Mutating a minibinder against a MaoC family dehydratase

An arginine stands out among the largely hydrophobic helical residues at this site on the target, a MaoC family dehydratase from Nocardioides. Nearby, a strand offers backbone groups for hydrogen bonding. All structures and binding effects described here were computed, and none was measured.

Target sequence: MSTAGSVGPARMRDGALRIQAFEDWLLRDALGAPTSGERPHGAWTVVGSFRGMGEGLDGLFRMLGAGTDDGVMFGECRIEQVRPLEHEREYVVRCEVLGATRRTGRRVPVFDVVEYVTEIVEQSAGPDGTATEVVAVRCHASMIVPRPEAAA

Starting binder, 79 residues: QRRLFDGDDLSGARRNGGLITARNERAAIVLNFILDVELKLDEFVKANDPSDFEDDEDYRREFRRAVEDLREDAEKLLQ

Predicted starting complex, target first:
């Protein structure tokens, strides 16, 4: 495997998301939130992209150069919500890895900060059958990827 | 057991530049907990059809049981 500098731009194949009301109910309960709401819980702006990624969370980790057991953690997460998410609505989910920055730290001697962007996208048919697309949520995020072999 | 995550949920994100930044250790722990819960939810829903349960409360209770360890671990980290 190449160094962290080889985790470069890559786009995942498009995925899909539909937030079923009972799934939102379960998530809300697990988080200690009121178990019903007019709209899906706000956490779906982040976790919905993981659910809907076209190549799954495993695909994202492959693009990070990591396995699911490698201690990958969320880093920074910035959420831009332009339109509310809706129960039972079909969305397209897009994910793009932008690149990595190698860092050193106390708890994790060598790690990469891998930046990526997700979009939860509304699609609808326009008057001529052409697709109309609105990005409802864009999340700018990073993952902390330990690289213990680089520390050896 | 206290619900340590109620004030840290992402429902407060707002349109027109509403931004949530996980810039501290507590926020990162909460976001990782939420991710872990969603992974269990996806697994749980695939393995357990709601129609196989006598009512919605039994279904909910089973899932709550499945994520109990995750909640306990996250609460320890936030102490």

In the starting model, the binder's first helix crossed the site and met that arginine, target Arg51. Its second helix lay against target Trp25, Leu26 and Asp29, and its strand ran beside target Glu76 to Ile79. Each mutant introduced two binder mutations into the best design so far and was compared with it.

The first mutant combined Phe33Gln and Arg60Tyr. Phe33, in the first helix, had touched target Leu31, and Arg60, in the second, had rested on target Trp25, Leu26 and Asp29. Predicted affinity decreased sharply. The binder could not be placed reliably, so lost hydrophobic packing and lost charge beside the aspartate were only possible explanations.

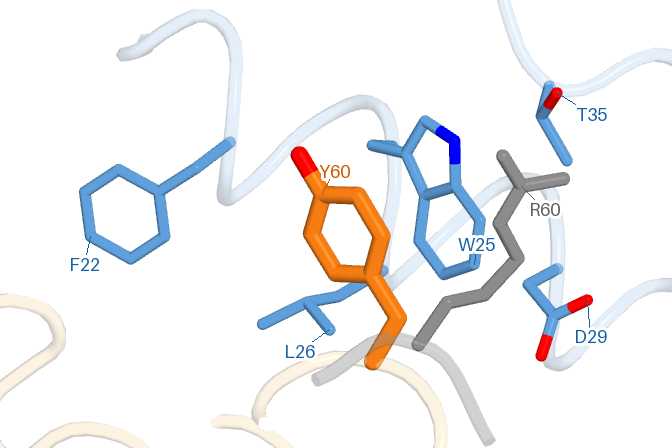
Arg60Tyr with target Phe22, Trp25, Leu26 and Asp29; close-ups show the old side chain in gray, the new in orange and target residues in blue. Here and below, any dashes link polar atoms that lie close in one sampled model; some don't hold up in repeat predictions, and the text doesn't count them.

Leu10Ser and Asn32Leu changed a loop leucine lying on target Gly42, Ala43, Val46 and Ile79, and a first-helix asparagine that grazed target Phe74. Predicted affinity hardly moved, and the starting design was retained. The binder shifted, with Ser10 making no lasting contact and Leu32 settling on target Phe74, so a gain may have offset a loss.

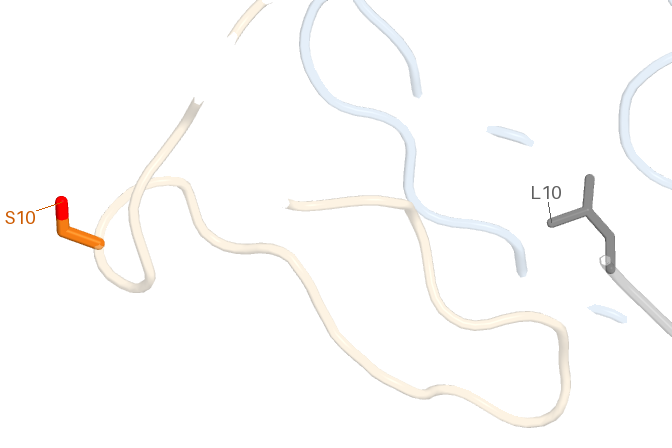
Leu10Ser, with the old binder overlaid on the new pose and no target residue near enough to draw.

Leu41Tyr and Phe44Tyr both lay in the first helix, where Leu41 had contacted target Glu23, Leu26 and Trp44, and Phe44 target Leu26. The complex was predicted to be about as stable as before. Tyr41 met target Leu26 and Arg51, while Tyr44 disengaged. New packing by binder Leu31, Leu35 and Glu38 perhaps compensated.

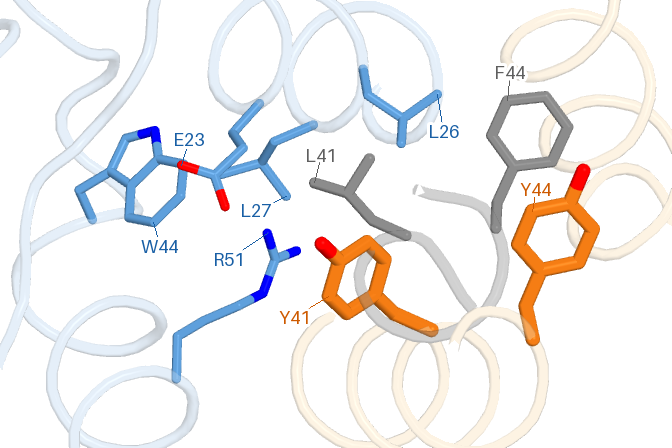
Leu41Tyr and Phe44Tyr with target Glu23, Leu26, Leu27, Trp44 and Arg51.

Glu38Gln altered a first-helix residue that touched target Val47 and formed a salt bridge with target Arg51, while Glu57Pro altered a second-helix residue without regular contact. The pair was predicted to destabilize the complex greatly, and no dependable pose emerged. Glutamine lacks the charge for a salt bridge and proline disrupts helices, so either could have been responsible.

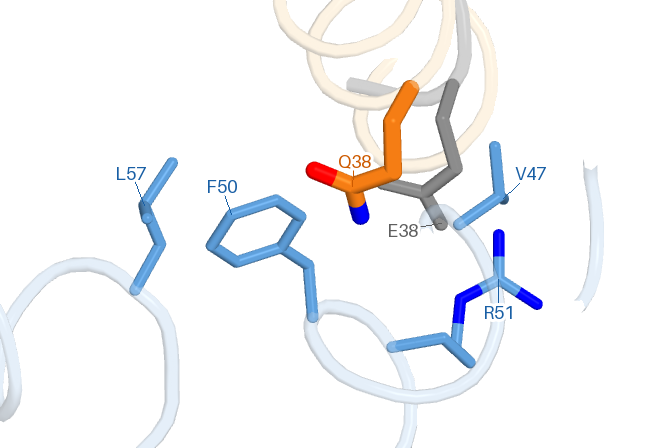
Glu38Gln with target Val47, Phe50, Arg51 and Leu57.

Next came Asp9Met and Asp42Lys. Loop residue Asp9 had no consistent partner, whereas Asp42, in the first helix, made another salt bridge to target Arg51. Predicted binding was essentially unchanged. Met9 brushed target Phe74 and Gly75, and Lys42 still leaned on the arginine, suggesting that this second bridge was dispensable.

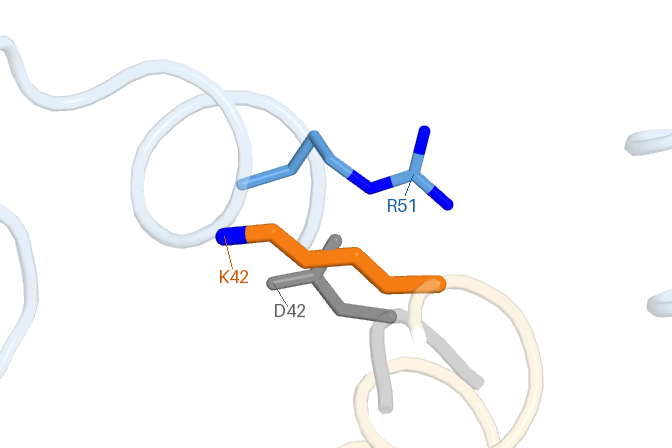
Asp42Lys beside target Arg51.

Arg15Asp changed a loop residue clear of the target, and Leu19Thr a strand residue that only skimmed target Ile79. Together they were predicted to strengthen binding, and both were carried forward. Asp15 remained unengaged, but Thr19 lay against target Arg78. Threonine suits strands and may have steadied this one, although the charge reversal could also have contributed.

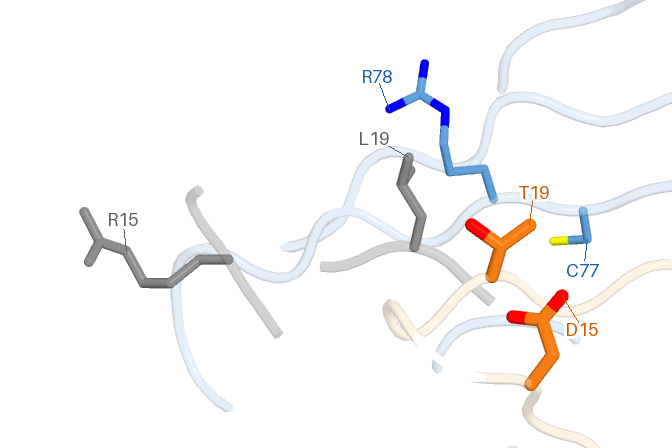
Leu19Thr and Arg15Asp with target Cys77 and Arg78, the old binder overlaid on the new pose.

On that background, Leu35Gln replaced a first-helix contact with target Phe50, and Arg60Val replaced the arginine on target Trp25, Leu26 and Asp29. Predicted affinity decreased. Both new residues kept those partners, though binder Val37 left target Leu27. Glutamine may have suited the aromatic ring less well, and valine offered the aspartate no opposite charge.

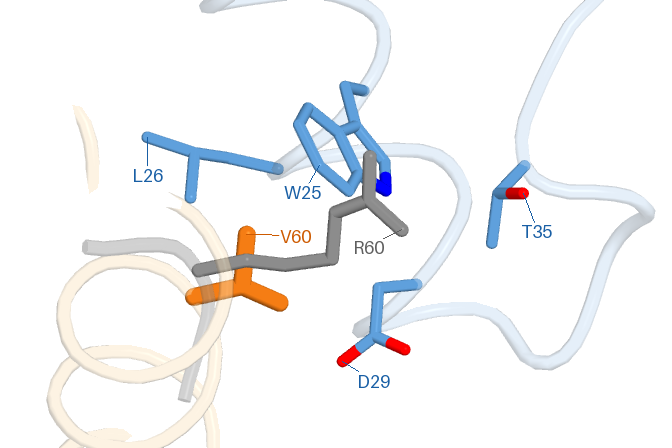
Arg60Val with target Trp25, Leu26, Asp29 and Thr35.

Gly7Asn was paired with Phe63Tyr. The loop backbone at Gly7 had hydrogen-bonded to target His41, and Phe63, in the second helix, had covered target Leu26. This mutant was predicted to weaken binding severely. Asn7 lost the hydrogen bond, while Tyr63 touched target Leu26 and Ala30. The loop may have needed glycine's flexibility, or the added hydroxyl may have fitted its nonpolar surroundings poorly.

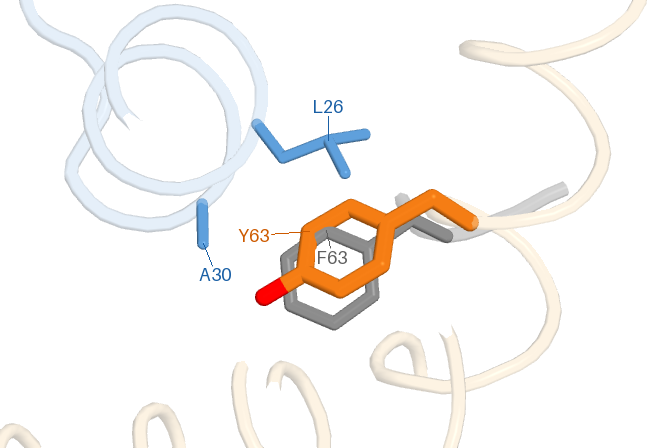
Phe63Tyr with target Leu26 and Ala30.

Leu10Asp and Leu41Gln replaced two leucines, the first on target Gly42 and Ala43, the second on target Glu23, Leu26 and Trp44. Predicted affinity fell steeply, and the binder's placement became uncertain. Since serine at 10 and tyrosine at 41 had been tolerated, the likely cost was burying a charge at 10 or losing hydrophobic bulk at 41.

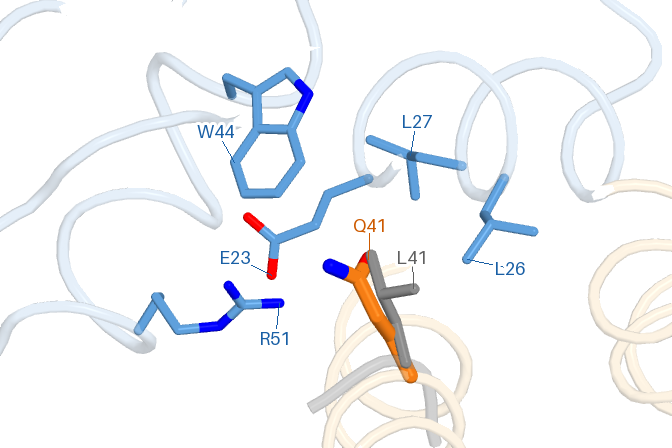
Leu41Gln overlaid on the earlier design's pose, with target Glu23, Leu26, Leu27, Trp44 and Arg51.

Leu4Phe changed a loop residue in glancing contact with target Leu31, and Leu39Asp a first-helix residue seated on target Leu57. A large destabilization of the complex was predicted. Neither replacement held a contact, and binder Asn32 lost its hydrogen bond to target Phe74. Aspartate was plausibly a poor neighbour for leucine, though its effect was not isolated.

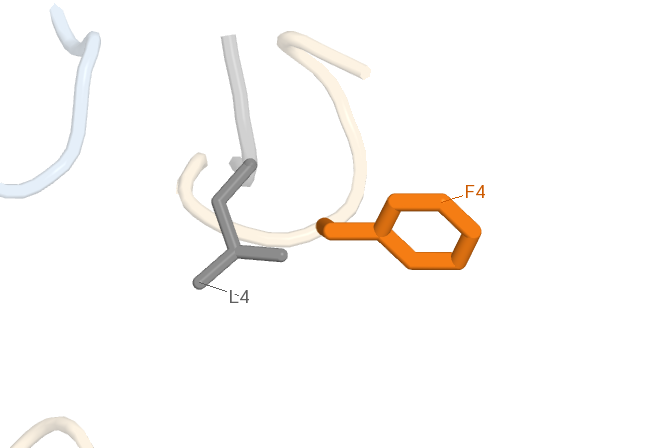
Leu4Phe, with the old binder superimposed on the new pose and no target residue within drawing range.

Arg2Ile, at a loop position with no regular partner, accompanied Asn32Gly, at the residue bonded to the backbone of target Phe74. The mutations were predicted to weaken binding. Ile2 scarcely reached target Leu31, and Gly32 lost contact. Because leucine had been tolerated at 32, glycine's tendency to loosen helices may have mattered more than the missing bond.

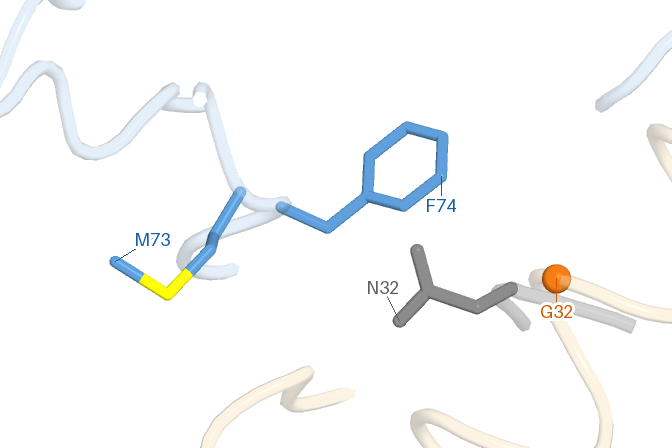
Asn32Gly with target Met73 and Phe74.

Glu38Leu and Arg64Gln each changed a salt-bridging residue, Glu38 paired with target Arg51 and second-helix Arg64 with target Asp29. Predicted affinity went down. Leu38 nestled against target Trp44, Val47 and Arg51, and Gln64 hydrogen-bonded to the aspartate. These neutral contacts apparently did not repay the loss of the charge pairs.

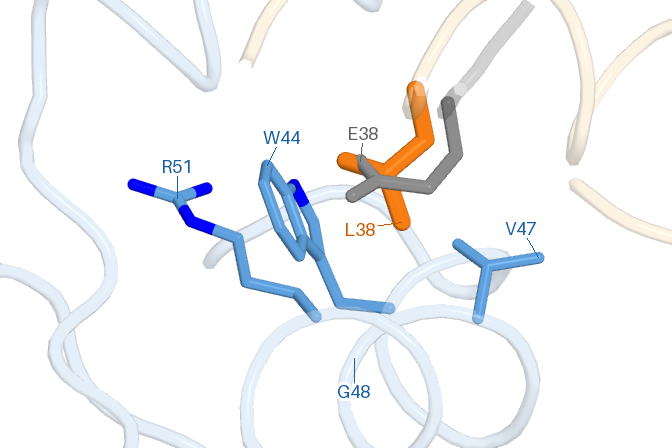
Glu38Leu with target Trp44, Val47, Gly48 and Arg51.

Gly7Asp and Ile20His replaced the glycine bonded to target His41 and a strand residue resting on target Ile79. They were predicted to destabilize the complex. Asp7 only brushed target His41 and Gly42, and His20 target Cys77 and Arg78. Both substitutions of Gly7 had thus lost the same bond, though weaker packing between the strands was an equally reasonable cause.

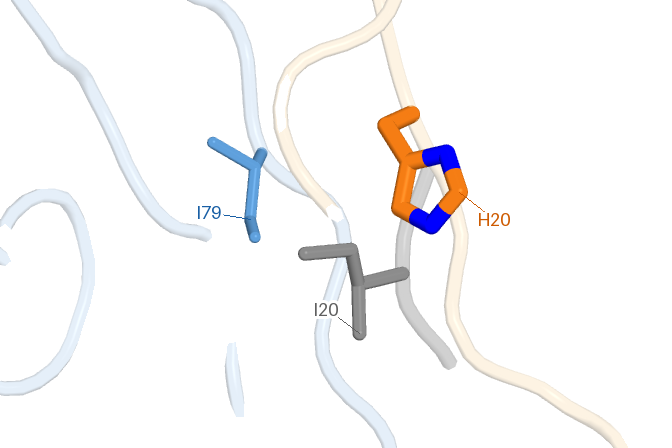
Ile20His with target Ile79, the old binder overlaid on the new pose.

In the first helix, Leu31Gln and Ile34Leu changed a leucine on target Phe74 and an isoleucine on target Ala43 and Val47. Predicted affinity increased, making this the best design so far. Gln31 kept the contact with target Phe74, added Cys77 and hydrogen-bonded to the backbone of Gly75, while Leu34 extended its reach to target Val46. The amide probably satisfied an exposed strand group as leucine filled the hydrophobic surface, but their shares could not be separated.

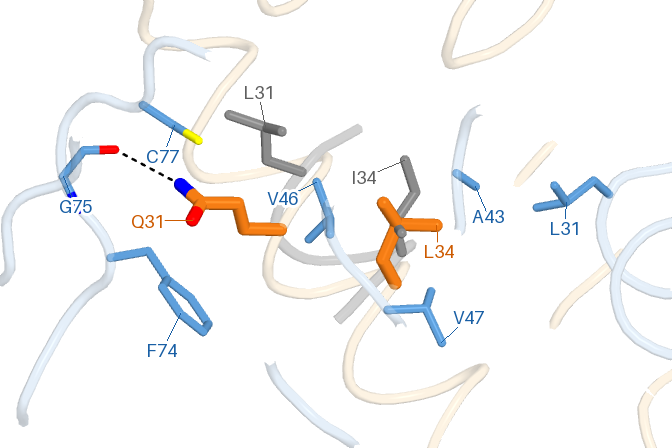
Leu31Gln and Ile34Leu with target Ala43, Val46, Val47, Phe74, Gly75 and Cys77.

Ala27Lys and Leu34Val followed in the same helix. Ala27 had grazed target Gly75 and Cys77, and Leu34 had covered target Ala43, Val46 and Val47. Binding was predicted to weaken greatly. The binder shifted, Lys27 found no partner, Val34 made only faint contacts, and binder Gln31 lost its hydrogen bond. Valine may have been too short, or lysine too large beside the strand.

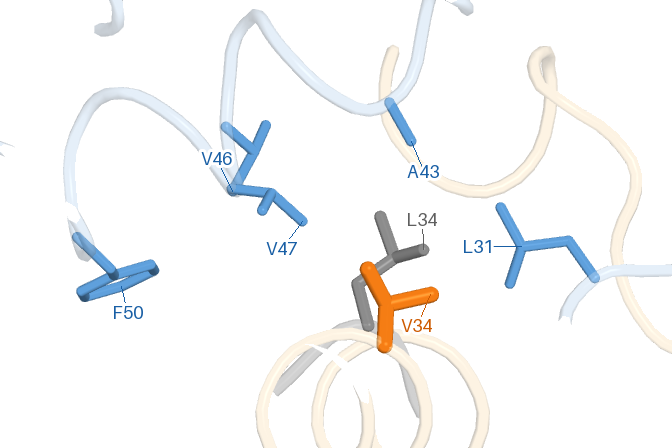
Leu34Val with target Leu31, Ala43, Val46, Val47 and Phe50.

Arg23Tyr changed a loop residue then without a stable contact, and Asn32Tyr one that now lay on target Phe74. Predicted affinity stayed level, and neither was kept. Tyr23 remained free, while Tyr32 held the ring contact and hydrogen-bonded to the backbone of target Val72. The contacts did not explain why the extra bond brought no benefit.

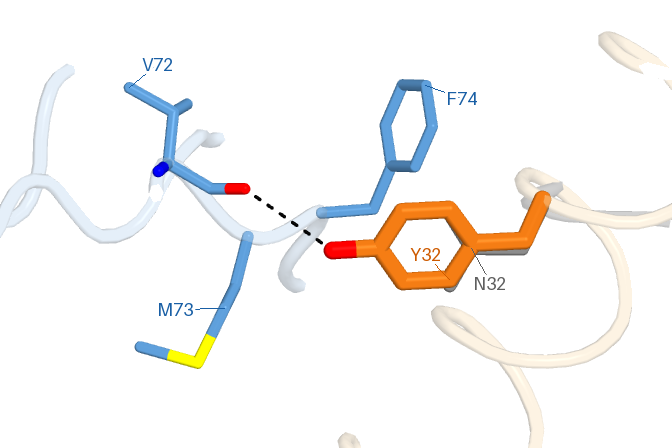
Asn32Tyr with target Val72, Met73 and Phe74.

Leu10Ala came with Leu35Arg. Leu10 had no persistent contact at this stage, whereas Leu35 sat among target Phe50, Leu57 and Phe74. Little change in binding was predicted. Ala10 stayed unengaged and Arg35 kept all three partners, perhaps because arginine's long hydrocarbon stem can imitate leucine better than the shorter glutamine tried earlier.

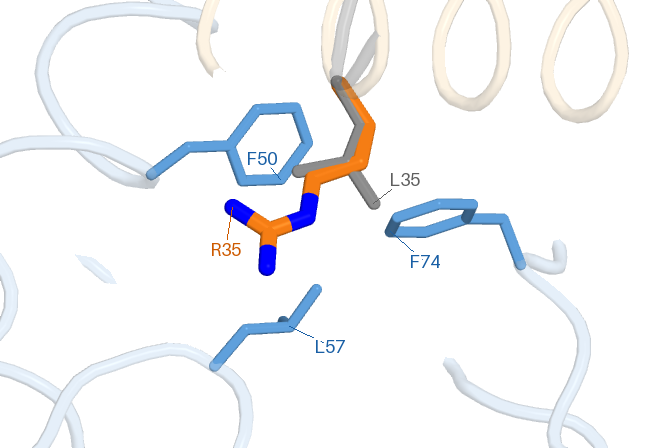
Leu35Arg with target Phe50, Leu57 and Phe74.

Glu38Ser and Phe44Leu replaced the glutamate on target Val47 and Arg51 and the ring on target Leu26. The pair was predicted to destabilize the complex. Ser38 retained only the valine contact, Leu44 hardly reached its partner, and binder Asp56 and Tyr59 lost their packing. The missing salt bridge fitted the earlier results at 38, though the smaller residue at 44 may have added to the cost.

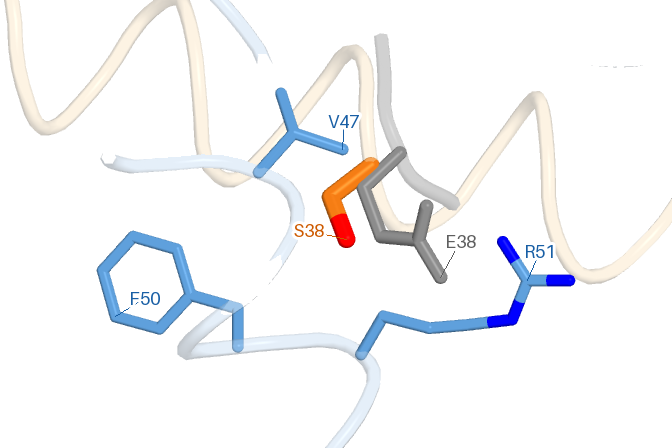
Glu38Ser with target Val47, Phe50 and Arg51.

Arg14Leu changed a loop residue with no settled contact, and Ala22Leu a strand residue that by then only skimmed target Glu76. They were predicted to stabilize the complex, and both were kept. Leu14 lay on target Gly42 and Ile79, its backbone hydrogen-bonding to target Gln81. Leu22 pressed against target Cys77 and bonded to it backbone to backbone. Hydrophobic packing probably helped hold the two strands together.

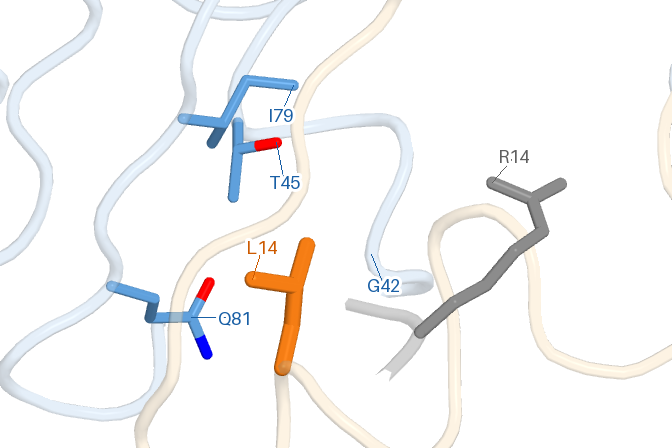
Arg14Leu with target Gly42, Thr45, Ile79 and Gln81, the old binder overlaid on the new pose.

That mutant was the best design overall, carrying Arg14Leu, Arg15Asp, Leu19Thr, Ala22Leu, Leu31Gln and Ile34Leu. Its predicted binding was far stronger than the starting design's, and its interface was modelled with confidence.

Final binder: QRRLFDGDDLSGALDNGGTITLRNERAAIVQNFLLDVELKLDEFVKANDPSDFEDDEDYRREFRRAVEDLREDAEKLLQ

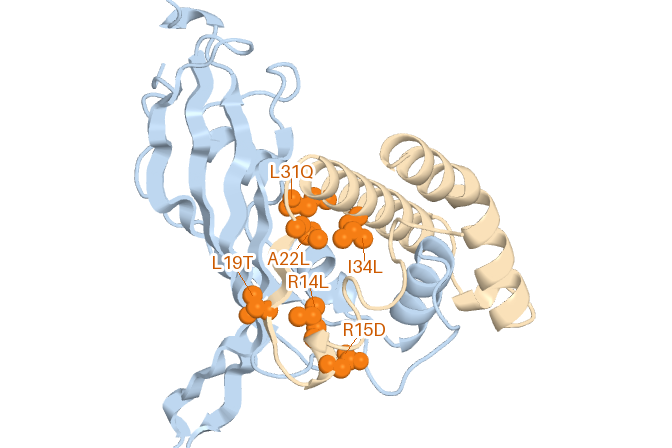
The final complex, with the target pale blue, the binder pale orange and side chains that differ from the start as orange spheres.

The predictions favored a binder that engaged both the target's strand and its helices. Along the strand, binder Gly18, Ile20 and Leu22 paired their backbones with target Gln81, Ile79 and Cys77, supported by leucine at 14, threonine at 19 and a glutamine at 31 that reached the backbone of target Gly75. Over the helices, they favored leucine at 34 for target Val46 and Val47, a long nonpolar stretch of side chain at 35 for target Phe50, and bulky hydrophobic residues at 41 and 63 around target Leu26. The preferred charges were glutamate at 38, facing target Arg51, and arginines at 60 and 64, facing target Asp29.

Because mutations came in pairs, the evidence against any single one was indirect. With that caution, the predictions disfavored neutralizing binder positions 38 or 60, replacing Gly7, shortening Leu34, putting glycine or proline into the helices, and placing strongly polar residues at 20, 33, 39 or 41. A polar replacement at the interface fared best where it kept the existing packing and also found a hydrogen-bonding partner.